User: What surface does this minibinder cover on its target, an NADP oxidoreductase from Microbacterium?

Target: MRNLTSSIVVVAVPLNKYRTLAPDLLAGRTVIDAMNYWAPIDGEIDEFENDERTSSEIVQAYLSGSDVVKTLNHIGYHDLEEDGRLPGSEDRRALALAGGNNDAKALVAGFIDRLGYDPVDAGPLESGRAFQPGTEIFNGSHSATQLRSILAADREPARA

Starting binder: MIEIEIIVSEDAPERAPRLSDDIYIGLEDASPADLVEFARRLSDDVEVRATDDGNYVLRFRLRD

The two are predicted to dock like this:
């Protein structure tokens, strides 16, 4: 028997409005956090400035019944629409994903592949710090090999 | 079969500054109309509805 429906919810409101999301309606679902904390644009938000957690971890706590996966936040909307390539293409762009639930990440990776990009699992949700605004991953287009190299270097920052 | 919902704010375009290098216009900055066009590349059927909280929900099923 096949599962006739799997669902992904992409949340892409301005981050300062994340509390307009309805946790009860998102419970039990896989939720892509495509939002960014970007203080020069949205102003400083004490909740995100004064917390050691990443923004996605804070969102995950608010959406406690959901499986949050951070991705799609590090590609522009026009690029996302236009730059997809078939699997196996030499210059296929990679997109990172991070989350605490492996089944949710697998579903999201399949969606990323359907959009025309190579999914790269960055690890647990806090690993989304590696592709938030201001990072090398956020600021450019990378192959899967390049993306994995950047992620590996980020895990060992004290040795530099 | 995968069903996608995208939740965006109607206020998004005015809050996104145009950086001088024009690198990033994220999903949170796209208009609902732009996202409907995006979704139609992936689906034959796209529904859009507004919420009471000033958000829009686009719902579609990915093509086989």
């Amino acid at each position: 028997m096949r599962n006739l429906t799997s669902s992904i919810v992409v949340v892409a409101v301005p981050l300062n409005k994340y509390r307009t999301l309805a946790p009860d309606l998102l419970a039990g679902r896989t939720v892509i956090d495509a939002m960014n904390y970007w203080a020069p644009i949205d102003g400083e938000i004490d909740e995100f400035e004064n917390d050691e957690r990443t923004s996605s971890e804070i969102v995950q706590a608010y959406l406690s019944g959901s499986d949050v996966v951070k991705t799609l936040n590090h590609i522009g909307y026009h690029d996302l629409e236009e730059d997809g390539r078939l699997p196996g293409s030499e210059d296929r762009r990679a997109l990172a994903l991070a989350g605490g639930n492996n089944d949710a990440k697998a579903l999201v990776a399949g969606f990323i592949d359907r959009l025309g990009y190579d999914p790269v699992d960055a690890g647990p949700l806090e690993s989304g710090r590696a592709f938030q605004p201001g990072t090398e991953i956020f600021n450019g287009s990378h192959s899967a090999t390049q993306l994995r190299s950047i992620l590996a270097a980020d895990r060992e920052p004290a040795r530099a | 079969m995968i069903e996608i919902e995208i939740i965006v704010s109607e206020d998004a375009p005015e809050r996104a500054p145009r950086l001088s290098d024009d690198i990033y216009i994220g999903l949170e900055d796209a208009s609902p109309a732009d996202l409907v066009e995006f979704a139609r590349r992936l689906s034959d059927d796209v529904e859009v509805r507004a919420t009471d909280d000033g958000n829009y929900v686009l719902r579609f099923r990915l093509r086989d």

Model: It covers a strand edge and the neighboring loops and helices. The binder's first strand pairs with target Ser6 through Ala12, a loop reaches target Asn36 and Tyr77, and a helix lies against target Leu80 and Leu115. All structures and binding outcomes here are computed, not measured.

User: Assume binder mutations Ser9 to Ala and Ile25 to Pro are introduced. Is binding predicted to drop?

Model: No, it's predicted to stay level, so the start remains the running best. Ala9 only grazes target Val13 and Pro14, where serine rested. Pro25 keeps the backbone hydrogen bond to target Tyr77 and adds packing there, but binder Tyr24 loses its hydrogen bonds.

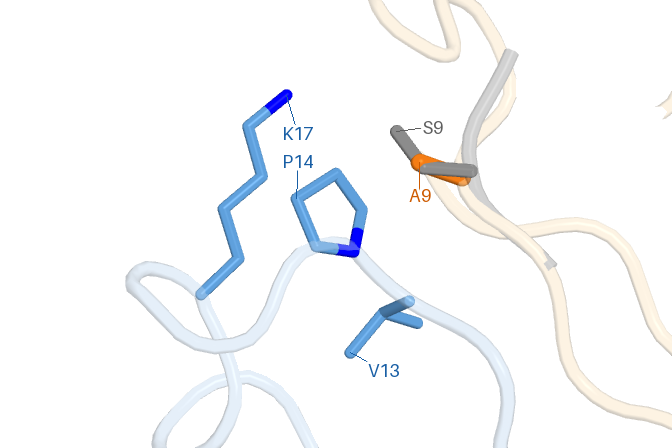
Ser9 to Ala near target Val13, Pro14 and Lys17, with the old side chain gray, the new orange and target residues blue. These views use one predicted model apiece and draw its polar contacts as dashes; a bond that most other predictions lack is treated as absent in the text.

User: Do Ile4 to Val, Ile25 to Pro and Asp29 to Phe tend to improve or spoil binding?

Model: They seem to do neither in the predictions, and aren't kept. The shorter Val4 retains target Phe111 but loses target Ile8, while Phe29 only brushes target Tyr77. Binder Tyr24 again loses its hydrogen bonds.

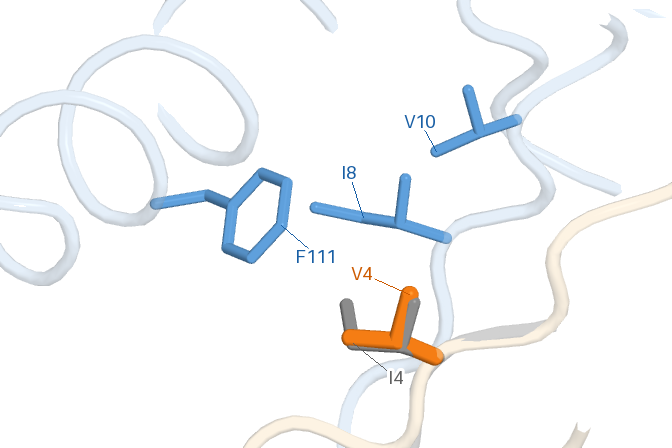
Ile4 to Val beside target Ile8, Val10 and Phe111.

User: What would you anticipate from Ile25 to Pro, Asp29 to Phe and Arg41 to Ser?

Model: Essentially no predicted change, so the start stays. Ser41 gives up arginine's hydrogen bond and packing with target Glu81. Binder Ser9 gains a hydrogen bond to target Lys17, which may compensate.

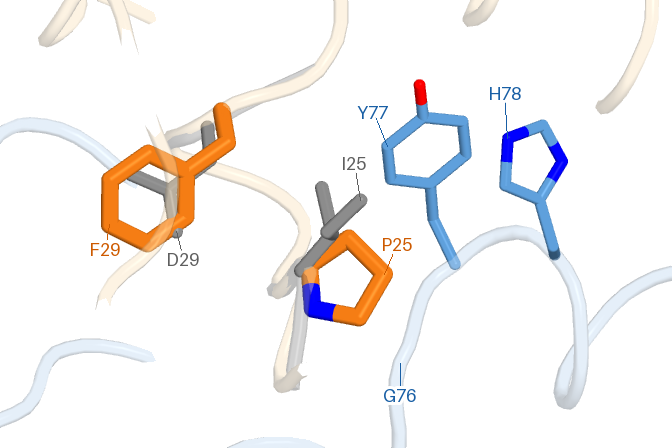
Ile25 to Pro and Asp29 to Phe with target Gly76, Tyr77 and His78.

User: Up, down or flat: how does the variant with Val8 to Ile and Ile25 to Pro affect binding?

Model: Flat, by prediction, and it isn't adopted. Either side chain at position 8 only skims target Ala12 and Val13. Pro25 leans on target Tyr77, while binder Tyr24 sheds its hydrogen bonds.

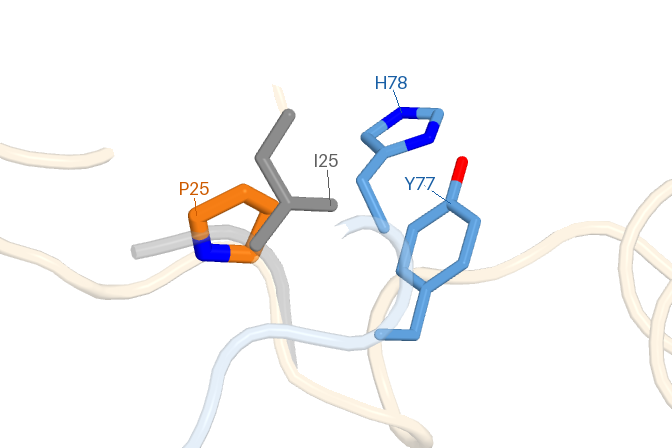
Ile25 to Pro beside target Tyr77 and His78.

User: Assume Val8 to Pro and Asp34 to Val are introduced. Is binding predicted to drop?

Model: Yes, it's predicted to drop sharply, so both are discarded. The binder can't be placed reliably, leaving no new contacts to compare. Proline lacks a backbone amide hydrogen and may distort the pairing strand, though replacing Asp34, which rests on target Tyr77, could also contribute.

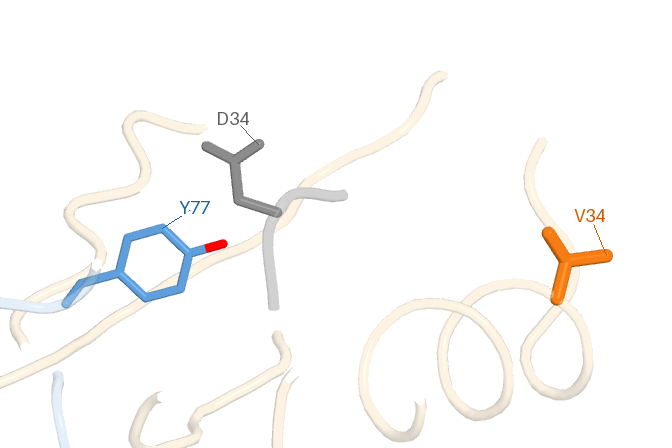
Asp34 to Val near target Tyr77, with the variant laid onto the earlier design's pose.

User: Do Arg15 to Met and Ala30 to Ile improve or spoil binding?

Model: They're predicted to spoil it, and the start stays. Neutral Met15 cannot keep arginine's salt bridge to target Asp42. Ile30 contacts target Tyr77 as alanine did, but binder Asp34 loses that ring, perhaps crowded out.

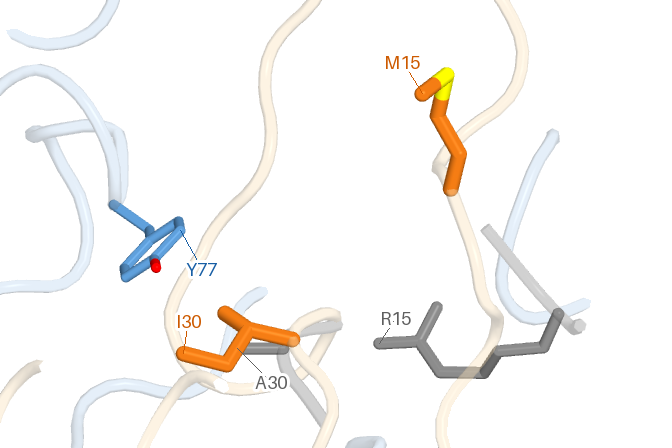
Arg15 to Met and Ala30 to Ile with target Tyr77, the old binder laid onto the new pose.

User: What would you expect from Glu5 to Thr, Val8 to Ile and Ser9 to Ala?

Model: Essentially unchanged predicted binding, so none carries forward. Thr5 loses the salt bridge to target Arg29 but preserves the backbone pairing, which may matter more. Ile8 settles against target Ala12, while Ala9 keeps target Pro14 and loses target Val13.

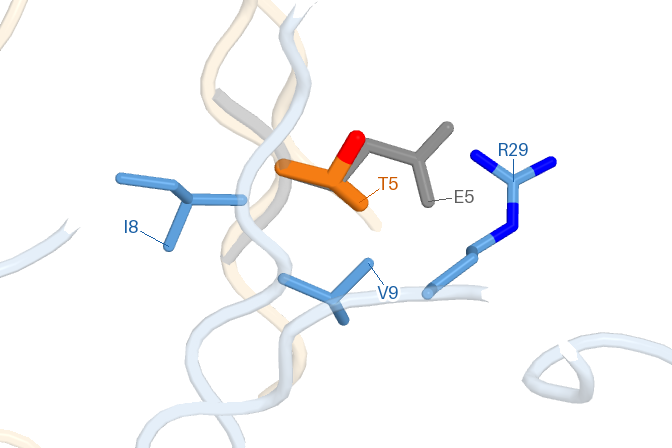
Glu5 to Thr with target Ile8, Val9 and Arg29.

User: Up, down or flat for Glu28 to Leu with Arg63 to Gln?

Model: Down, in the prediction, so the start holds. Leu28 lies against target Val13 and Pro14 but cannot make glutamate's hydrogen bond to target Asn36, and binder Tyr24 loses its bond there too. Gln63 keeps its backbone bond to target Arg114, suggesting the trouble lies around position 28.

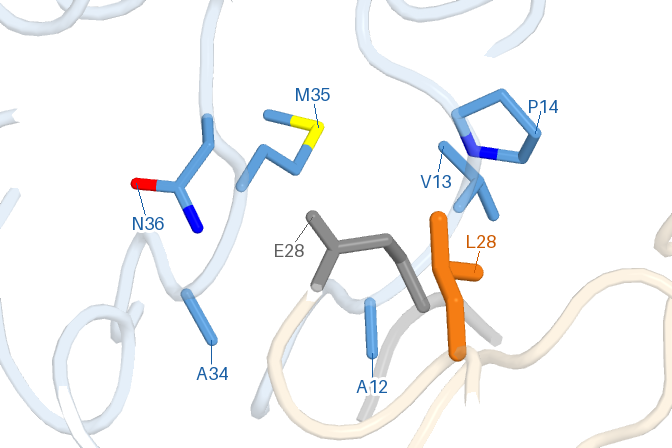
Glu28 to Leu near target Ala12, Val13, Pro14 and Asn36.

User: Assume Ile2 to Leu, Asp29 to Phe and Asn55 to His are introduced. Is binding predicted to drop?

Model: No, it's predicted to rise, and this variant becomes the running best. Leu2 keeps target Ile8 and Leu107 and adds target Ser6, Ser7 and Phe111. His55 retains the hydrogen bond to target Thr20 while also nestling against it and target Leu21. Phe29 only grazes target Ile41. Fuller packing at 2 and 55 plausibly helps, though neither mutation is isolated.

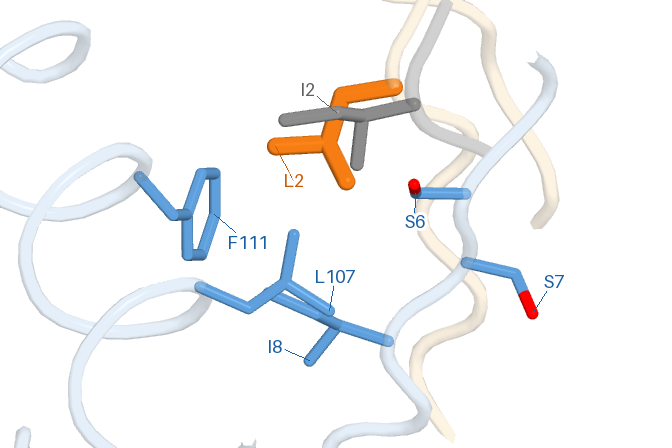
Ile2 to Leu among target Ser6, Ser7, Ile8, Leu107 and Phe111.

User: On that design, do Ile7 to Val, Glu28 to Lys and Asp64 to Asn improve or spoil binding?

Model: They're predicted to spoil it badly, and are dropped. Val7 keeps its backbone bonds but no longer reaches target Val9. Lys28 leaves target Ala12 for a salt bridge with target Asp42, and position 64 stays peripheral. The new charge pair apparently cannot repay the lost packing.

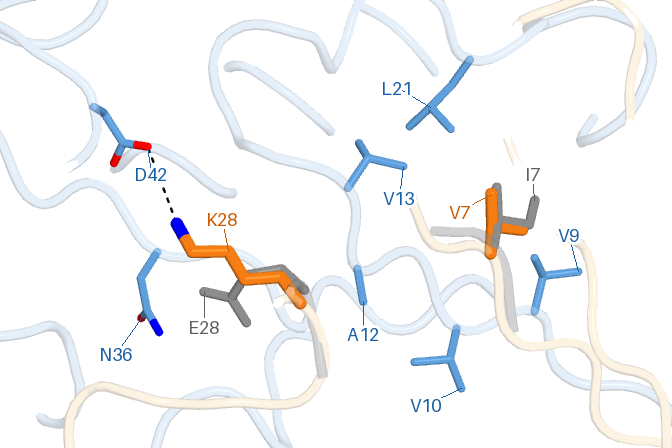
Ile7 to Val and Glu28 to Lys with target Val9, Ala12, Asn36 and Asp42.

User: What would you anticipate from Leu2 to Lys, Phe29 to Leu and Asp34 to Val?

Model: A predicted decline, so the running best stands. Of leucine's partners, Lys2 keeps only target Leu107, and backbone pairing with target Ser6 disappears. A charge probably suits this greasy patch poorly. Val34 also loses a hydrogen bond to target Tyr77, while Leu29 makes only glancing contact.

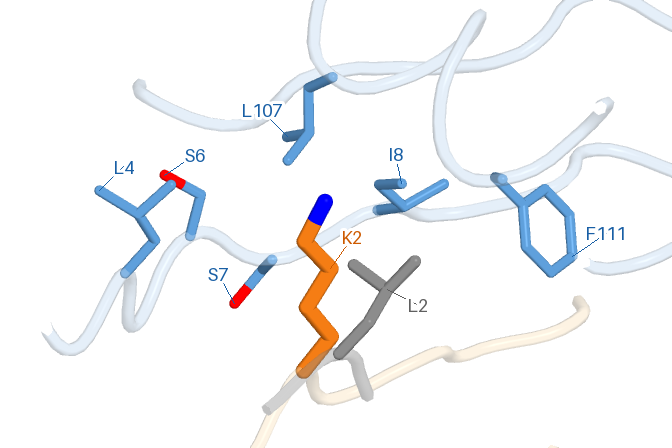
Leu2 to Lys near target Ser6, Ile8, Leu107 and Phe111.

User: Up, down or flat for Leu35 to Ala with Asp53 to Asn?

Model: Down, as modelled, and neither is kept. Ala35 loses a faint contact with target Tyr77, and position 53 still only skims target Thr20 and Ala22. These contacts explain little; leucine may support the binder's own fold.

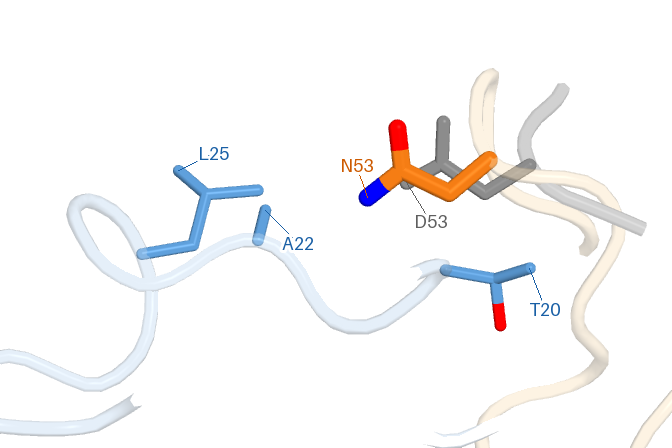
Asp53 to Asn near target Thr20, Ala22 and Leu25.

User: Assume Ile6 to Met, Asp34 to Glu and Asp64 to Gly are introduced. Is binding predicted to drop?

Model: Yes, it's predicted to drop, so they're set aside. Met6 still meets target Val10, and position 64 remains marginal. The longer Glu34 stays against target Tyr77 but loses the hydrogen bond, a possible cause.

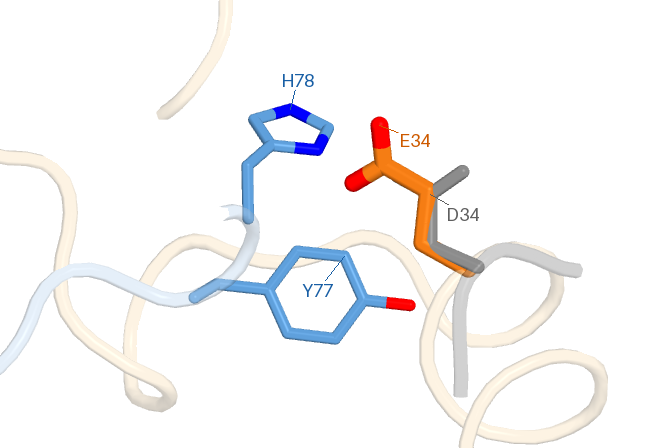
Asp34 to Glu beside target Tyr77 and His78.

User: Do Ile4 to Val and Ile25 to Met improve or spoil binding?

Model: They're predicted to improve it, and both join the running best. Met25 keeps the backbone bond to target Tyr77 and shifts its packing from target His78 onto that tyrosine; flexible methionine often suits aromatic rings. Val4 loses target Ile8 but retains target Phe111, which binder Phe60 now also reaches. Val4 appears in an earlier level variant too, hinting at Met25 without isolating it.

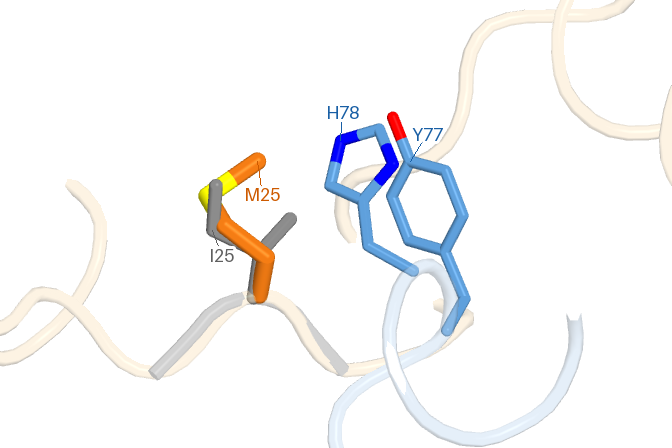
Ile25 to Met beside target Tyr77 and His78.

User: What would you expect from Tyr24 to Ile and Met25 to Pro?

Model: A decline in predicted binding, so neither stays. Ile24 still touches target Ile75 and Phe138 but, lacking tyrosine's ring and hydroxyl, loses target Trp38 and the hydrogen bonds to target Asn36 and Asn73. Pro25 keeps the backbone bond to target Tyr77 without methionine's packing.

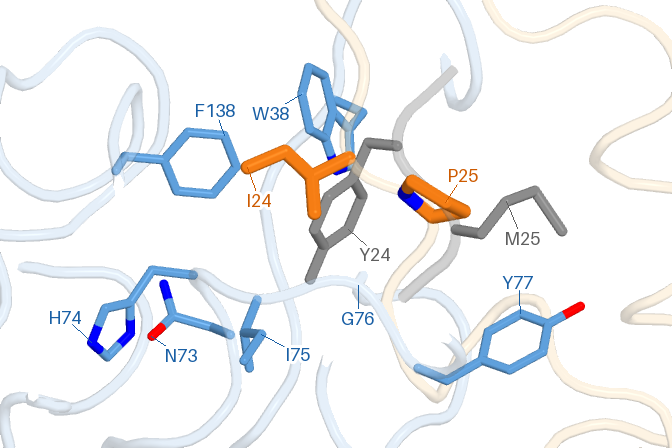
Tyr24 to Ile and Met25 to Pro among target Trp38, Asn73, Ile75, Tyr77 and Phe138.

User: Up, down or flat for Leu2 to Phe, Asp11 to Ile and Leu27 to Glu?

Model: Far down, by prediction, and the variant is discarded. Phe2 extends to target Gly110 and Arg114, while Ile11 trades a backbone hydrogen bond with target Lys17 for contact with target Pro14. Glu27 loses leucine's hold on target Tyr77. Charge at that nonpolar contact may be costly, but any of these mutations could contribute.

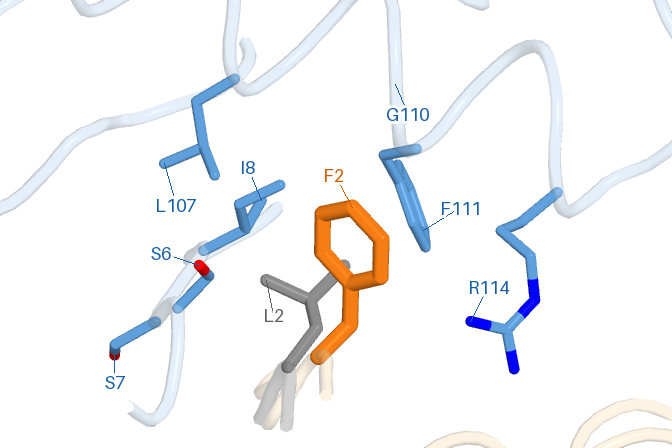
Leu2 to Phe near target Ile8, Leu107, Gly110, Phe111 and Arg114.

User: Which design is best overall?

Model: The one carrying Ile2 to Leu, Ile4 to Val, Ile25 to Met, Asp29 to Phe and Asn55 to His. It's predicted to bind better than the start, with a confidently modelled interface.

Final binder: MLEVEIIVSEDAPERAPRLSDDIYMGLEFASPADLVEFARRLSDDVEVRATDDGHYVLRFRLRD

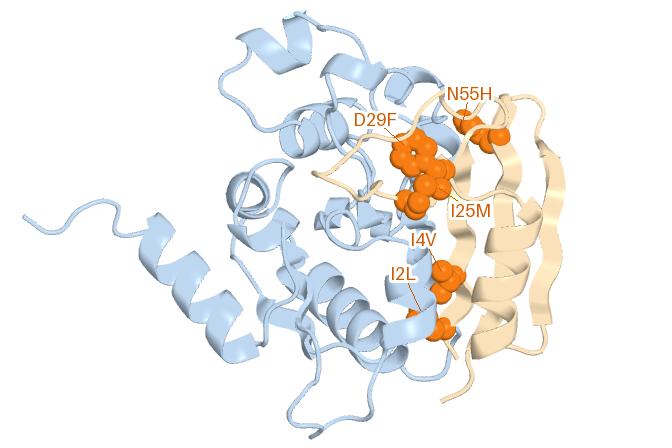
The final complex, with the target pale blue, the binder pale orange and side chains that differ from the start as orange spheres.

User: What does this target want from a binder?

Model: The predictions favor a strand whose backbone pairs with target Ser6 through Ala12, backed by nonpolar side chains: Leu2 and Val4 against target Phe111, and Ile7 against target Val9. Nearby, binder His55 offers both packing and a hydrogen bond at target Thr20.

In the binder's loop, they favor Tyr24, whose ring packs while it hydrogen-bonds to target Asn36 and Asn73, and they favor keeping Glu28. Target Tyr77 appears best served by nonpolar Met25 and Leu27 plus the short, hydrogen-bonding Asp34.

They disfavor variants with charge at binder position 2 or 27, proline at 8, or smaller side chains at 7 or 35, while changes at 5, 9 and 41 appear tolerated. Because the mutations come in groups, each preference remains an inference.